An arginine at the start of a helix, next to a patch of small, nonpolar side chains, was the most distinctive residue of this site on the target, histidinol-phosphate aminotransferase from Slackia. The binder was an 86-residue minibinder that approached it with helices 1 and 4. All structures and binding changes here were computed, not measured.

Target sequence: MPAQNAMRMRDDLVDLEPYDPGACVQEVILSANENPFGVPRALREAMNEAVAQSAFNRYPDPLADALREDIASWHGVSRDCVIVGNGGDEIIFDLLLAFGGSQRTLIDCPPTFSIYALYAKLTGTNVVTIVRDETDFSIDCESVEKAAAQADLIMLTSPNNPTGNLVDPAWVQKLAASTDALVIVDEAYVEFAKEGSTCLPLVSSCGNVAVLRTFSKAFALAGARCGYLIGPADVVRGIAAVRQPYSVNVLSQAVARVAVQGRAAYQLDIEEIRRERARLIDRLSEIDGIEVWPSEGNFVLVRMPNASEVYERLRDRFSILVRNFSRSAGLKDCLRITVGTPGENQRVVSALDMLRKEMK

Starting binder: SNNAFIRKAFALLINGGLNDQELKKIIGKVLGGDVDESASKKELRKLIRKRLKEVDDAADDGDSDEEREDRDDYKRLLFVLLDKVQ

Backbone model:
């Protein structure tokens, strides 16, 4: 620990630790909701060519106009309603920089993605916490509606990480109509969800709704760090005003454009992930002592006695890495398991079946 | 070879800027050359979906990993064609 007189960090941040989950050295890596199939071969070849044609020695287009136009054309919206970021995480931070602060309030609905509350803290934004139902993780809609009268931002997640459940777009429409707050729906996993799940149509019909999307999950570009928001033009302008200059590098812009143009090539793998999700849930539900939640994402939440020990044994004995939520508020004894390839999923089921029998 | 053809077709479709006649020509080559040049977008989508079903019906559990991968690439090309013919 640094000496008292050497510490120059903000007092409210002195206990923060770097994000460092360690090296992922296991044979089966199911800890970060990555696409297990990678980029389809023909698209990877096109991405390699786009990278080869990129000018490494020049700063990128700071607003990524060509990529924004591709995304806008894809979703049938104006380019003025699209902004790209260095992953969805940067966009969340910029939202809180532009629209948060010490006199502003974010509604957060845990258990959910931990970055929302963290970035509210970093920007000095007040947080009103409205905890999800302890059994099915549904949002307490009445409490959110009440709190919305005095909120500036409302962060919703659909499908929710790590619980996998959706919010109802009809409820989001009702909520947005009842408040001046900016309603942000994080849709990082929506490509895996059932038809009719997206809140994207509400962006044009409501003046205060934005959706957040990513290339990290369905599009297999986690390593490129590229996400986007579709929202009201004034929200997009606010993010553009505060964002880091040149935050999305030229290489990431190039490969994301290929992903947008060839997006239908991912459909085969997305459907396979959905099928494997259903099989994984069925198989895990048959293992004694394991509680399994339904999911609309590319992951499954489970609960079992001694989950931290199960996590360690999966990692150390079976070379299977999952995500341990067992000590997180509202997620006691929970693990989140990314949906992998059929072979990876079979290994998870076999290992858990063995461990449950041994630890009884 | 099939891989070279698939790569060329993807590159043309991804780069954009194809007019309707250029797109129909690619569809004809991908489907085996029997596409009516006056076909509507609805008719083209129907033909592409028919080919997807034929590919699925012809799949064999005894196929090699390379055969499955080639079939998947062809199916991905068909999905991209459906997306472009909207």
């Amino acid at each position: 620990m640094p000496a008292q007189n050497a510490m120059r960090m903000r007092d409210d941040l002195v206990d923060l630790e770097p994000y460092d989950p360690g090296a992922c050295v296991q044979e089966v890596i199911l800890s970060a909701n990555e696409n297990p199939f990678g980029v389809p071969r023909a698209l990877r070849e096109a991405m390699n060519e786009a990278v080869a044609q990129s000018a490494f020695n020049r700063y990128p287009d700071p607003l990524a106009d060509a990529l924004r136009e591709d995304i806008a054309s894809w979703h049938g919206v104006s380019r003025d309603c699209v902004i790209v970021g260095n992953g969805g995480d940067e966009i969340i931070f910029d939202l809180l920089l532009a629209f948060g602060g010490s006199q502003r309030t974010l509604i957060d609905c845990p258990p959910t993605f931990s970055i929302y509350a963290l970035y509210a803290k970093l920007t000095g934004t007040n947080v009103v916490t409205i905890v999800r139902d302890e059994t099915d993780f549904s949002i307490d809609c009445e409490s959110v509606e009440k709190a919305a009268a005095q909120a500036d931002l409302i962060m919703l997640t659909s499908p929710n990480n790590p619980t996998g459940n959706l919010v109802d777009p009809a409820w989001v429409q009702k909520l947005a109509a009842s408040t001046d707050a900016l309603v942000i729906v994080d849709e990082a996993y929506v490509e895996f969800a059932k038809e009719g799940s997206t809140c994207l149509p509400l962006v044009s019909s409501c003046g205060n709704v934005a959706v957040l999307r990513t290339f990290s999950k369905a599009f297999a570009l986690a390593g490129a760090r590229c996400g986007y928001l579709i929202g009201p033009a004034d929200v997009v302008r606010g993010i553009a005003a505060v964002r880091q200059p040149y935050s999305v590098n030229v290489l990431s812009q190039a490969v994301a454009r290929v992903a947008v143009q060839g997006r239908a090539a991912y459909q085969l793998d997305i459907e396979e992930i959905r099928r494997e999700r259903a099989r994984l849930i069925d198989r895990l539900s048959e293992i004694d002592g394991i509680e399994v939640w339904p999911s609309e994402g590319n992951f499954v939440l489970v609960r079992m006695p001694n989950a931290s020990e199960v996590y360690e044994r999966l990692r150390d004995r079976f070379s299977i890495l999952v995500r341990n939520f067992s000590r997180s508020a509202g997620l006691k004894d929970c693990l989140r398991i990314t949906v992998g390839t059929p072979g990876e999923n079979q290994r998870v089921v076999s290992a858990l079946d063995m461990l449950r029998k041994e630890m009884k | 070879s099939n891989n070279a053809f698939i790569r060329k077709a993807f590159a043309l479709l991804i780069n954009g800027g194809l007019n309707d006649q250029e797109l129909k020509k690619i569809i004809g080559k991908v489907l085996g050359g029997d596409v009516d040049e006056s076909a509507s977008k609805k008719e083209l989508r129907k033909l592409i979906r028919k080919r997807l079903k034929e590919v699925d019906d012809a799949a064999d559990d005894g196929d090699s990993d390379e055969e499955r991968e080639d079939r998947d690439d062809y199916k991905r090309l068909l999905f991209v064609l459906l997306d472009k013919v909207q």

The first candidate combined p.Ile14Gln, p.Arg76Ala and p.Val80Phe in the binder. Ile14 had rested against target Leu43, Val258 and Gln261, and Val80 against target Ala264 and Ala265. Arg76 had lain across target Pro40, Ala265 and Leu268, forming a salt bridge with Asp269. With these installed, the binder was predicted to be far inferior. It had no reliable pose, so lost nonpolar contact, lost charge pairing and crowding were all possible causes.

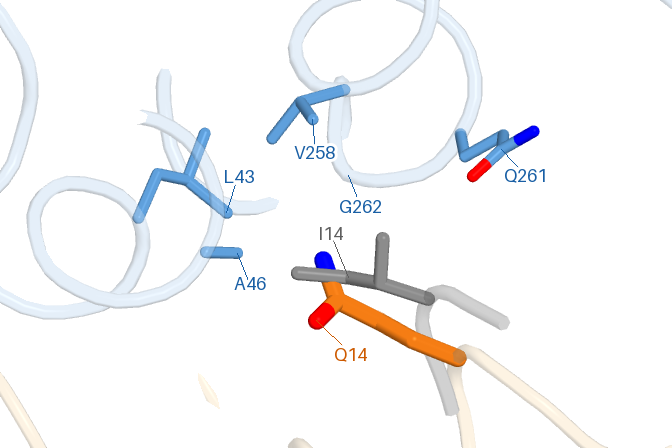
Binder p.Ile14Gln near target Leu43, Val258 and Gln261, with the old side chain gray, the new one orange and target residues blue. Throughout, dashed lines are the polar contacts of just the one model drawn; the discussion ignores those that don't recur across predictions.

Next came p.Asp73Trp, p.Arg76Ile and p.Phe79Tyr. Asp73 and Arg76 had paired with target Arg41 and Asp269, respectively, while Phe79 had covered target Ala264, Gln267 and Leu268. This variant lost much of its predicted affinity. It could not be placed with confidence, perhaps because both charged partners were gone.

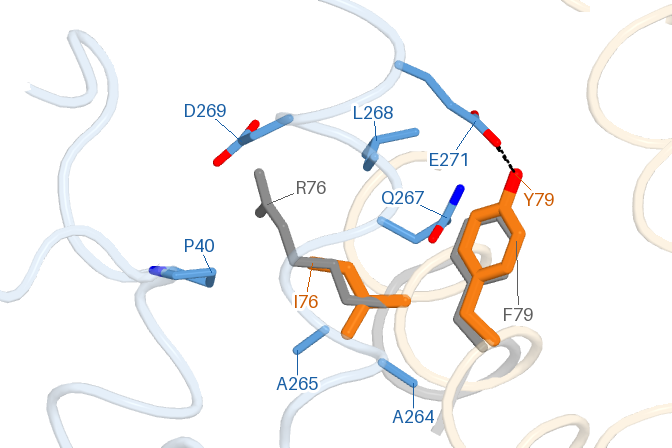
Binder p.Arg76Ile and p.Phe79Tyr near target Ala264, Gln267, Leu268 and Asp269.

The substitutions p.Asn3Glu, p.Phe10Leu and p.Arg76Phe followed. Besides the bridging arginine, they replaced Asn3, which had grazed target Arg41, and Phe10, which had sat on target Ala42, Leu43 and Ala265. The computed call: far worse. No dependable pose emerged to show why, though phenylalanine could not have supplied the arginine's charge.

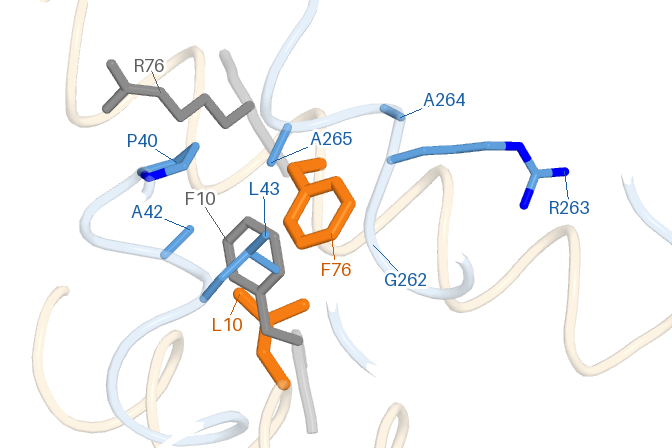
Binder p.Arg76Phe and p.Phe10Leu near target Pro40, Ala42, Leu43 and Ala265.

Another candidate carried p.Ser38Asn, p.Arg76Lys and p.Lys84Met. Ser38, in a loop, had made no lasting contact, Arg76 had reached target Asp269, and Lys84 had hydrogen-bonded to target Gln261. The predicted effect on binding was unfavorable. Lys76 kept the salt bridge but missed target Pro40, Met84 only brushed target Gln261, and binder Asp83 left target Ala264. Either lysine's slimmer tip or the missing hydrogen bonds could have been responsible.

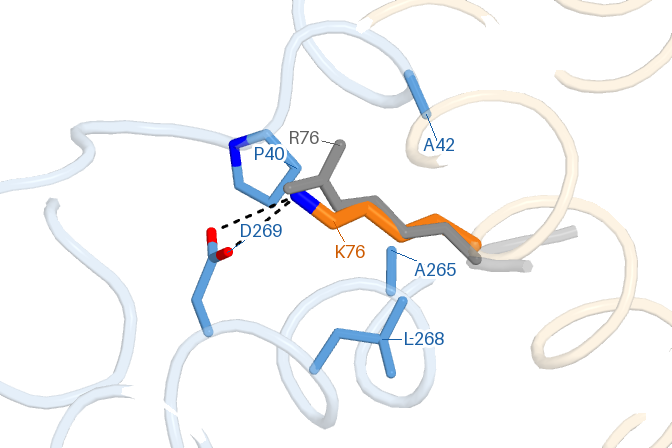
Binder p.Arg76Lys near target Pro40, Ala265, Leu268 and Asp269.

Then came p.Arg7His, p.Phe10Met and p.Asp83Tyr. Arg7 and Asp83 had formed salt bridges with target Glu45 and Arg263, and Phe10 had covered the patch around target Ala42. With these in place, the binder was expected to be roughly equivalent, so the starting design remained the current lead. His7 met target Arg41 and Ala42, Met10 kept target Ala42 and Leu43, and Tyr83 hydrogen-bonded to target Arg263. New contacts, including binder Ala11 against target Glu45 and Ala46, plausibly offset those lost.

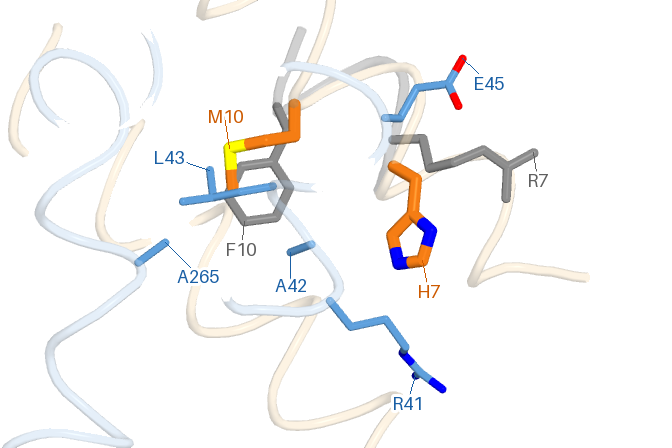
Binder p.Phe10Met and p.Arg7His near target Arg41, Ala42, Leu43 and Glu45.

The next set was p.Phe10Lys, p.Asp72Pro and p.Asp83Lys. Phe10 had occupied the nonpolar patch, Asp72 had touched target Leu268, and Asp83 had paired with target Arg263. The variant's modelled affinity fell sharply, and its pose was uncertain. Proline may have disrupted helix 4, while the lysines would have faced a greasy surface and a like charge.

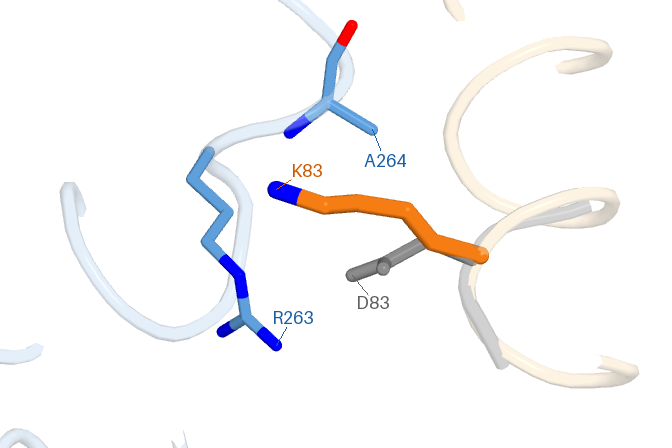
Binder p.Asp83Lys, overlaid on the earlier design's pose, near target Arg263 and Ala264.

A further candidate brought p.Asn3Ser, p.Glu37Asp and p.Phe79Leu. Asn3 had skimmed target Arg41, loop residue Glu37 had no regular partner, and Phe79 had leaned on target Ala264, Gln267 and Leu268. The predicted call: better, and all three substitutions entered the current lead. Leu79 kept the same partners, while Ser3 and Asp37 made no lasting contact. Leucine may have fitted more comfortably, but the contacts did not explain the gain.

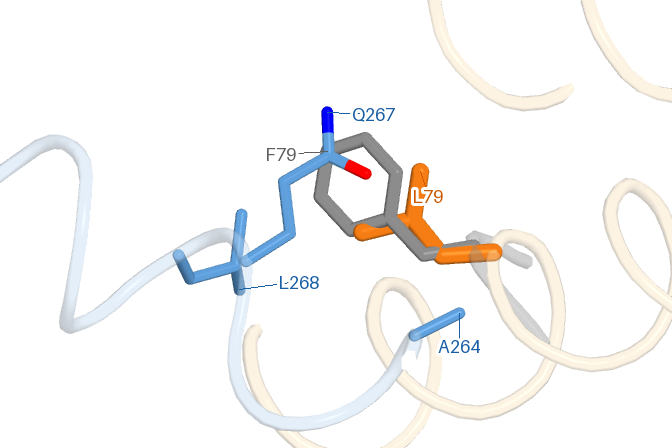
Binder p.Phe79Leu near target Ala264, Gln267 and Leu268.

Onto that lead went p.Phe10Gln, p.Asp73Gln and p.Lys84Leu, replacing the ring on the nonpolar patch, a salt bridge to target Arg41 and the hydrogen bonds to target Gln261. The computed effect was strongly unfavorable. Gln10 retained only target Ala42, Gln73 touched target Arg41 and bonded to the Ala42 backbone, and Leu84 hardly reached target Gln261. Binder Leu79 and Asp83 also slipped off target Ala264, suggesting that helix 4 had loosened.

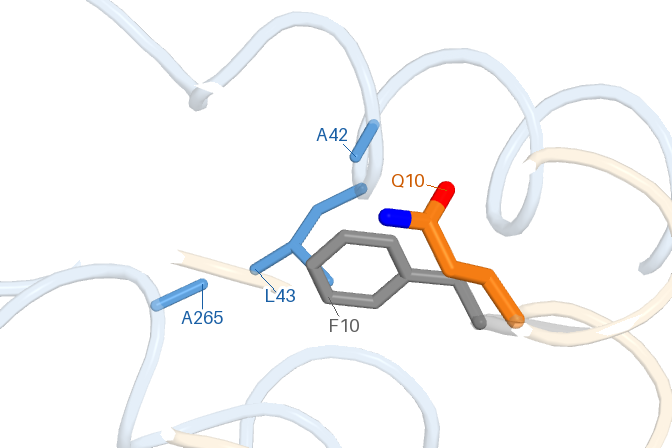
Binder p.Phe10Gln near target Ala42, Leu43 and Ala265.

The following candidate joined p.Arg7Gln, p.Phe10Ala and p.Glu69Ala. Arg7 and Glu69 had paired with target Glu45 and Arg41, and Phe10 had contacted target Ala42, Leu43 and Ala265. With these installed, the binder was predicted to be superior and became the current lead. Gln7 touched target Ala42 and hydrogen-bonded to the Glu45 backbone, Ala10 grazed target Ala42, and the Ala69 backbone bonded to target Arg41. Binder Ile6 gained contact with target Ala42, and binder Ala11 with target Glu45 and Ala46, although helix 4 shed some contacts. Smaller side chains may together have let helix 1 settle closer.

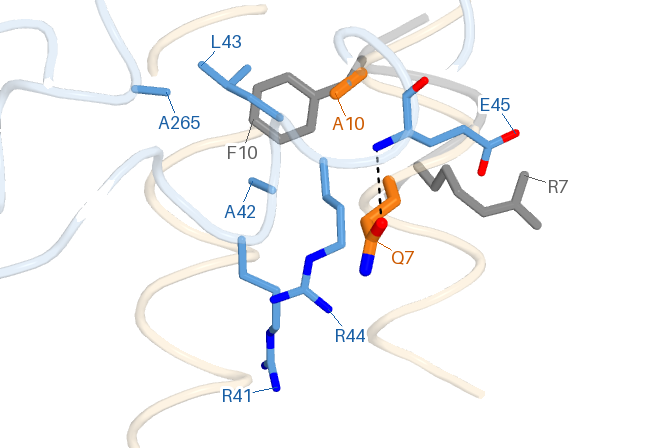
Binder p.Arg7Gln and p.Phe10Ala near target Ala42, Leu43 and Glu45.

That design received p.Ser3Trp, p.Lys8Asn and p.Asn15Ile, all in helix 1. In this lead, Ser3 had brushed target Arg41, Lys8 had no steady partner, and Asn15 had hydrogen-bonded to target Glu49 and the Ala46 backbone. The variant lost a great deal of predicted affinity. Trp3 lay on target Arg41, Asn8 skimmed target Glu45, and Ile15 touched target Glu49 without hydrogen bonding. Binder Ile6 and Gln7 lost their contacts, so helix 1 had probably shifted.

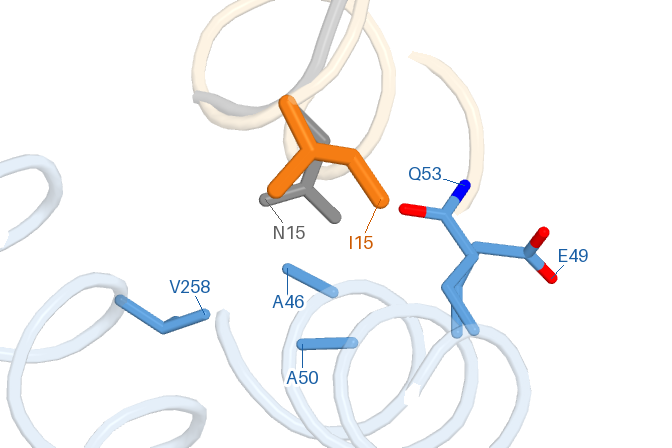
Binder p.Asn15Ile near target Ala46, Glu49 and Ala50.

Next were p.Ala11Leu, p.Arg76Tyr and p.Asp83Gly. Ala11 had nestled against target Glu45 and Ala46, and Asp83 had paired with target Arg263. Arg76 had by now added target Ala42 and a hydrogen bond to the Ala265 backbone to its earlier contacts. The modelled call: far worse. Without a trustworthy pose, crowding by leucine, lost salt bridges and a helix weakened by glycine remained guesses.

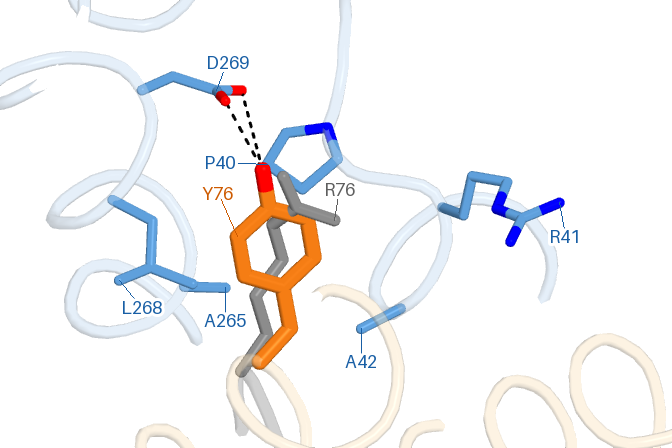
Binder p.Arg76Tyr near target Pro40, Ala265, Leu268 and Asp269.

Another combination was p.Lys8Tyr, p.Asn15Ile and p.Arg76Met. Lys8 had been free, Asn15 had bonded to target Ala46 and Glu49, and Arg76 to target Ala265 and Asp269. The expected effect on binding was highly unfavorable. Tyr8 found no lasting partner, Ile15 rested on target Glu49, and Met76 still covered target Pro40, Ala265 and Leu268. Packing apparently could not replace the polar interactions at one or both of positions 15 and 76.

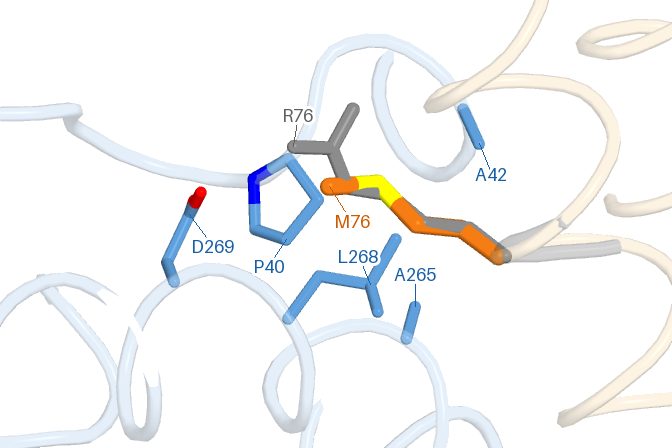
Binder p.Arg76Met near target Pro40, Ala265, Leu268 and Asp269.

Then came p.Ser3Asn, p.Gln7Tyr and p.Asn15Ser. Ser3 had grazed target Arg41, Gln7 had engaged target Ala42 and Glu45, and Asn15 had bonded to target Ala46 and Glu49. With these substitutions, the binder was computed to be much inferior. Asn3 stayed marginal, and Tyr7 spread over target Arg41, Ala42 and Glu45, hydrogen-bonding to the arginine. Ser15 made no steady contact, and binder Ile6, Ala11 and Asp73 each lost some packing. Serine may have been too short, or tyrosine too bulky.

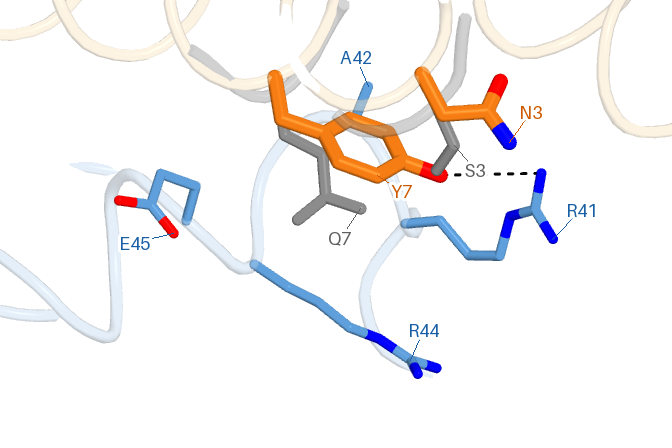
Binder p.Gln7Tyr and p.Ser3Asn near target Arg41, Ala42 and Glu45.

The best design overall carried p.Asn3Ser, p.Arg7Gln, p.Phe10Ala, p.Glu37Asp, p.Glu69Ala and p.Phe79Leu. It had a confidently modelled interface and was predicted to bind far better than the start.

Final binder: SNSAFIQKAAALLINGGLNDQELKKIIGKVLGGDVDDSASKKELRKLIRKRLKEVDDAADDGDSDEERADRDDYKRLLLVLLDKVQ

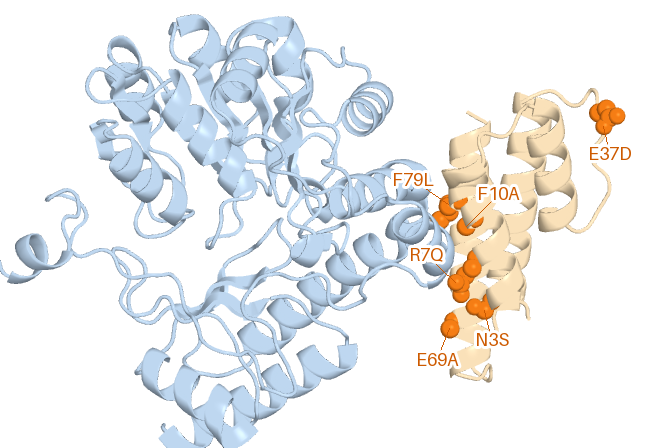
The whole final complex, with the target pale blue, the binder pale orange and side chains that differ from the start as orange spheres.

For this target, the predictions favored arginine at binder position 76, where it could both cover the nonpolar patch and pair with target Asp269. Every candidate replacing it fared worse, although none changed it alone. Around it, the favored helix 4 offered Asp70 and Asp73 to target Arg41, Lys84 to target Gln261, and aliphatic Leu79 and Val80 to the surface near target Ala264 and Ala265. Binder Asp83 paired with target Arg263, though a hydrogen-bonding tyrosine was tolerated in one combination.

On helix 1, the predictions favored Gln7 with small Ala10 and Ala11, nonpolar Ile6 and Ile14, and Asn15 hydrogen-bonding to target Ala46 and Glu49. The ring at position 10 and the salt bridges from positions 7 and 69 appeared dispensable. The combinations to avoid, by these predictions, were those that stripped the native polar side chains from binder positions 15, 73, 76 or 84, added bulk at position 11, or put proline or glycine into helix 4.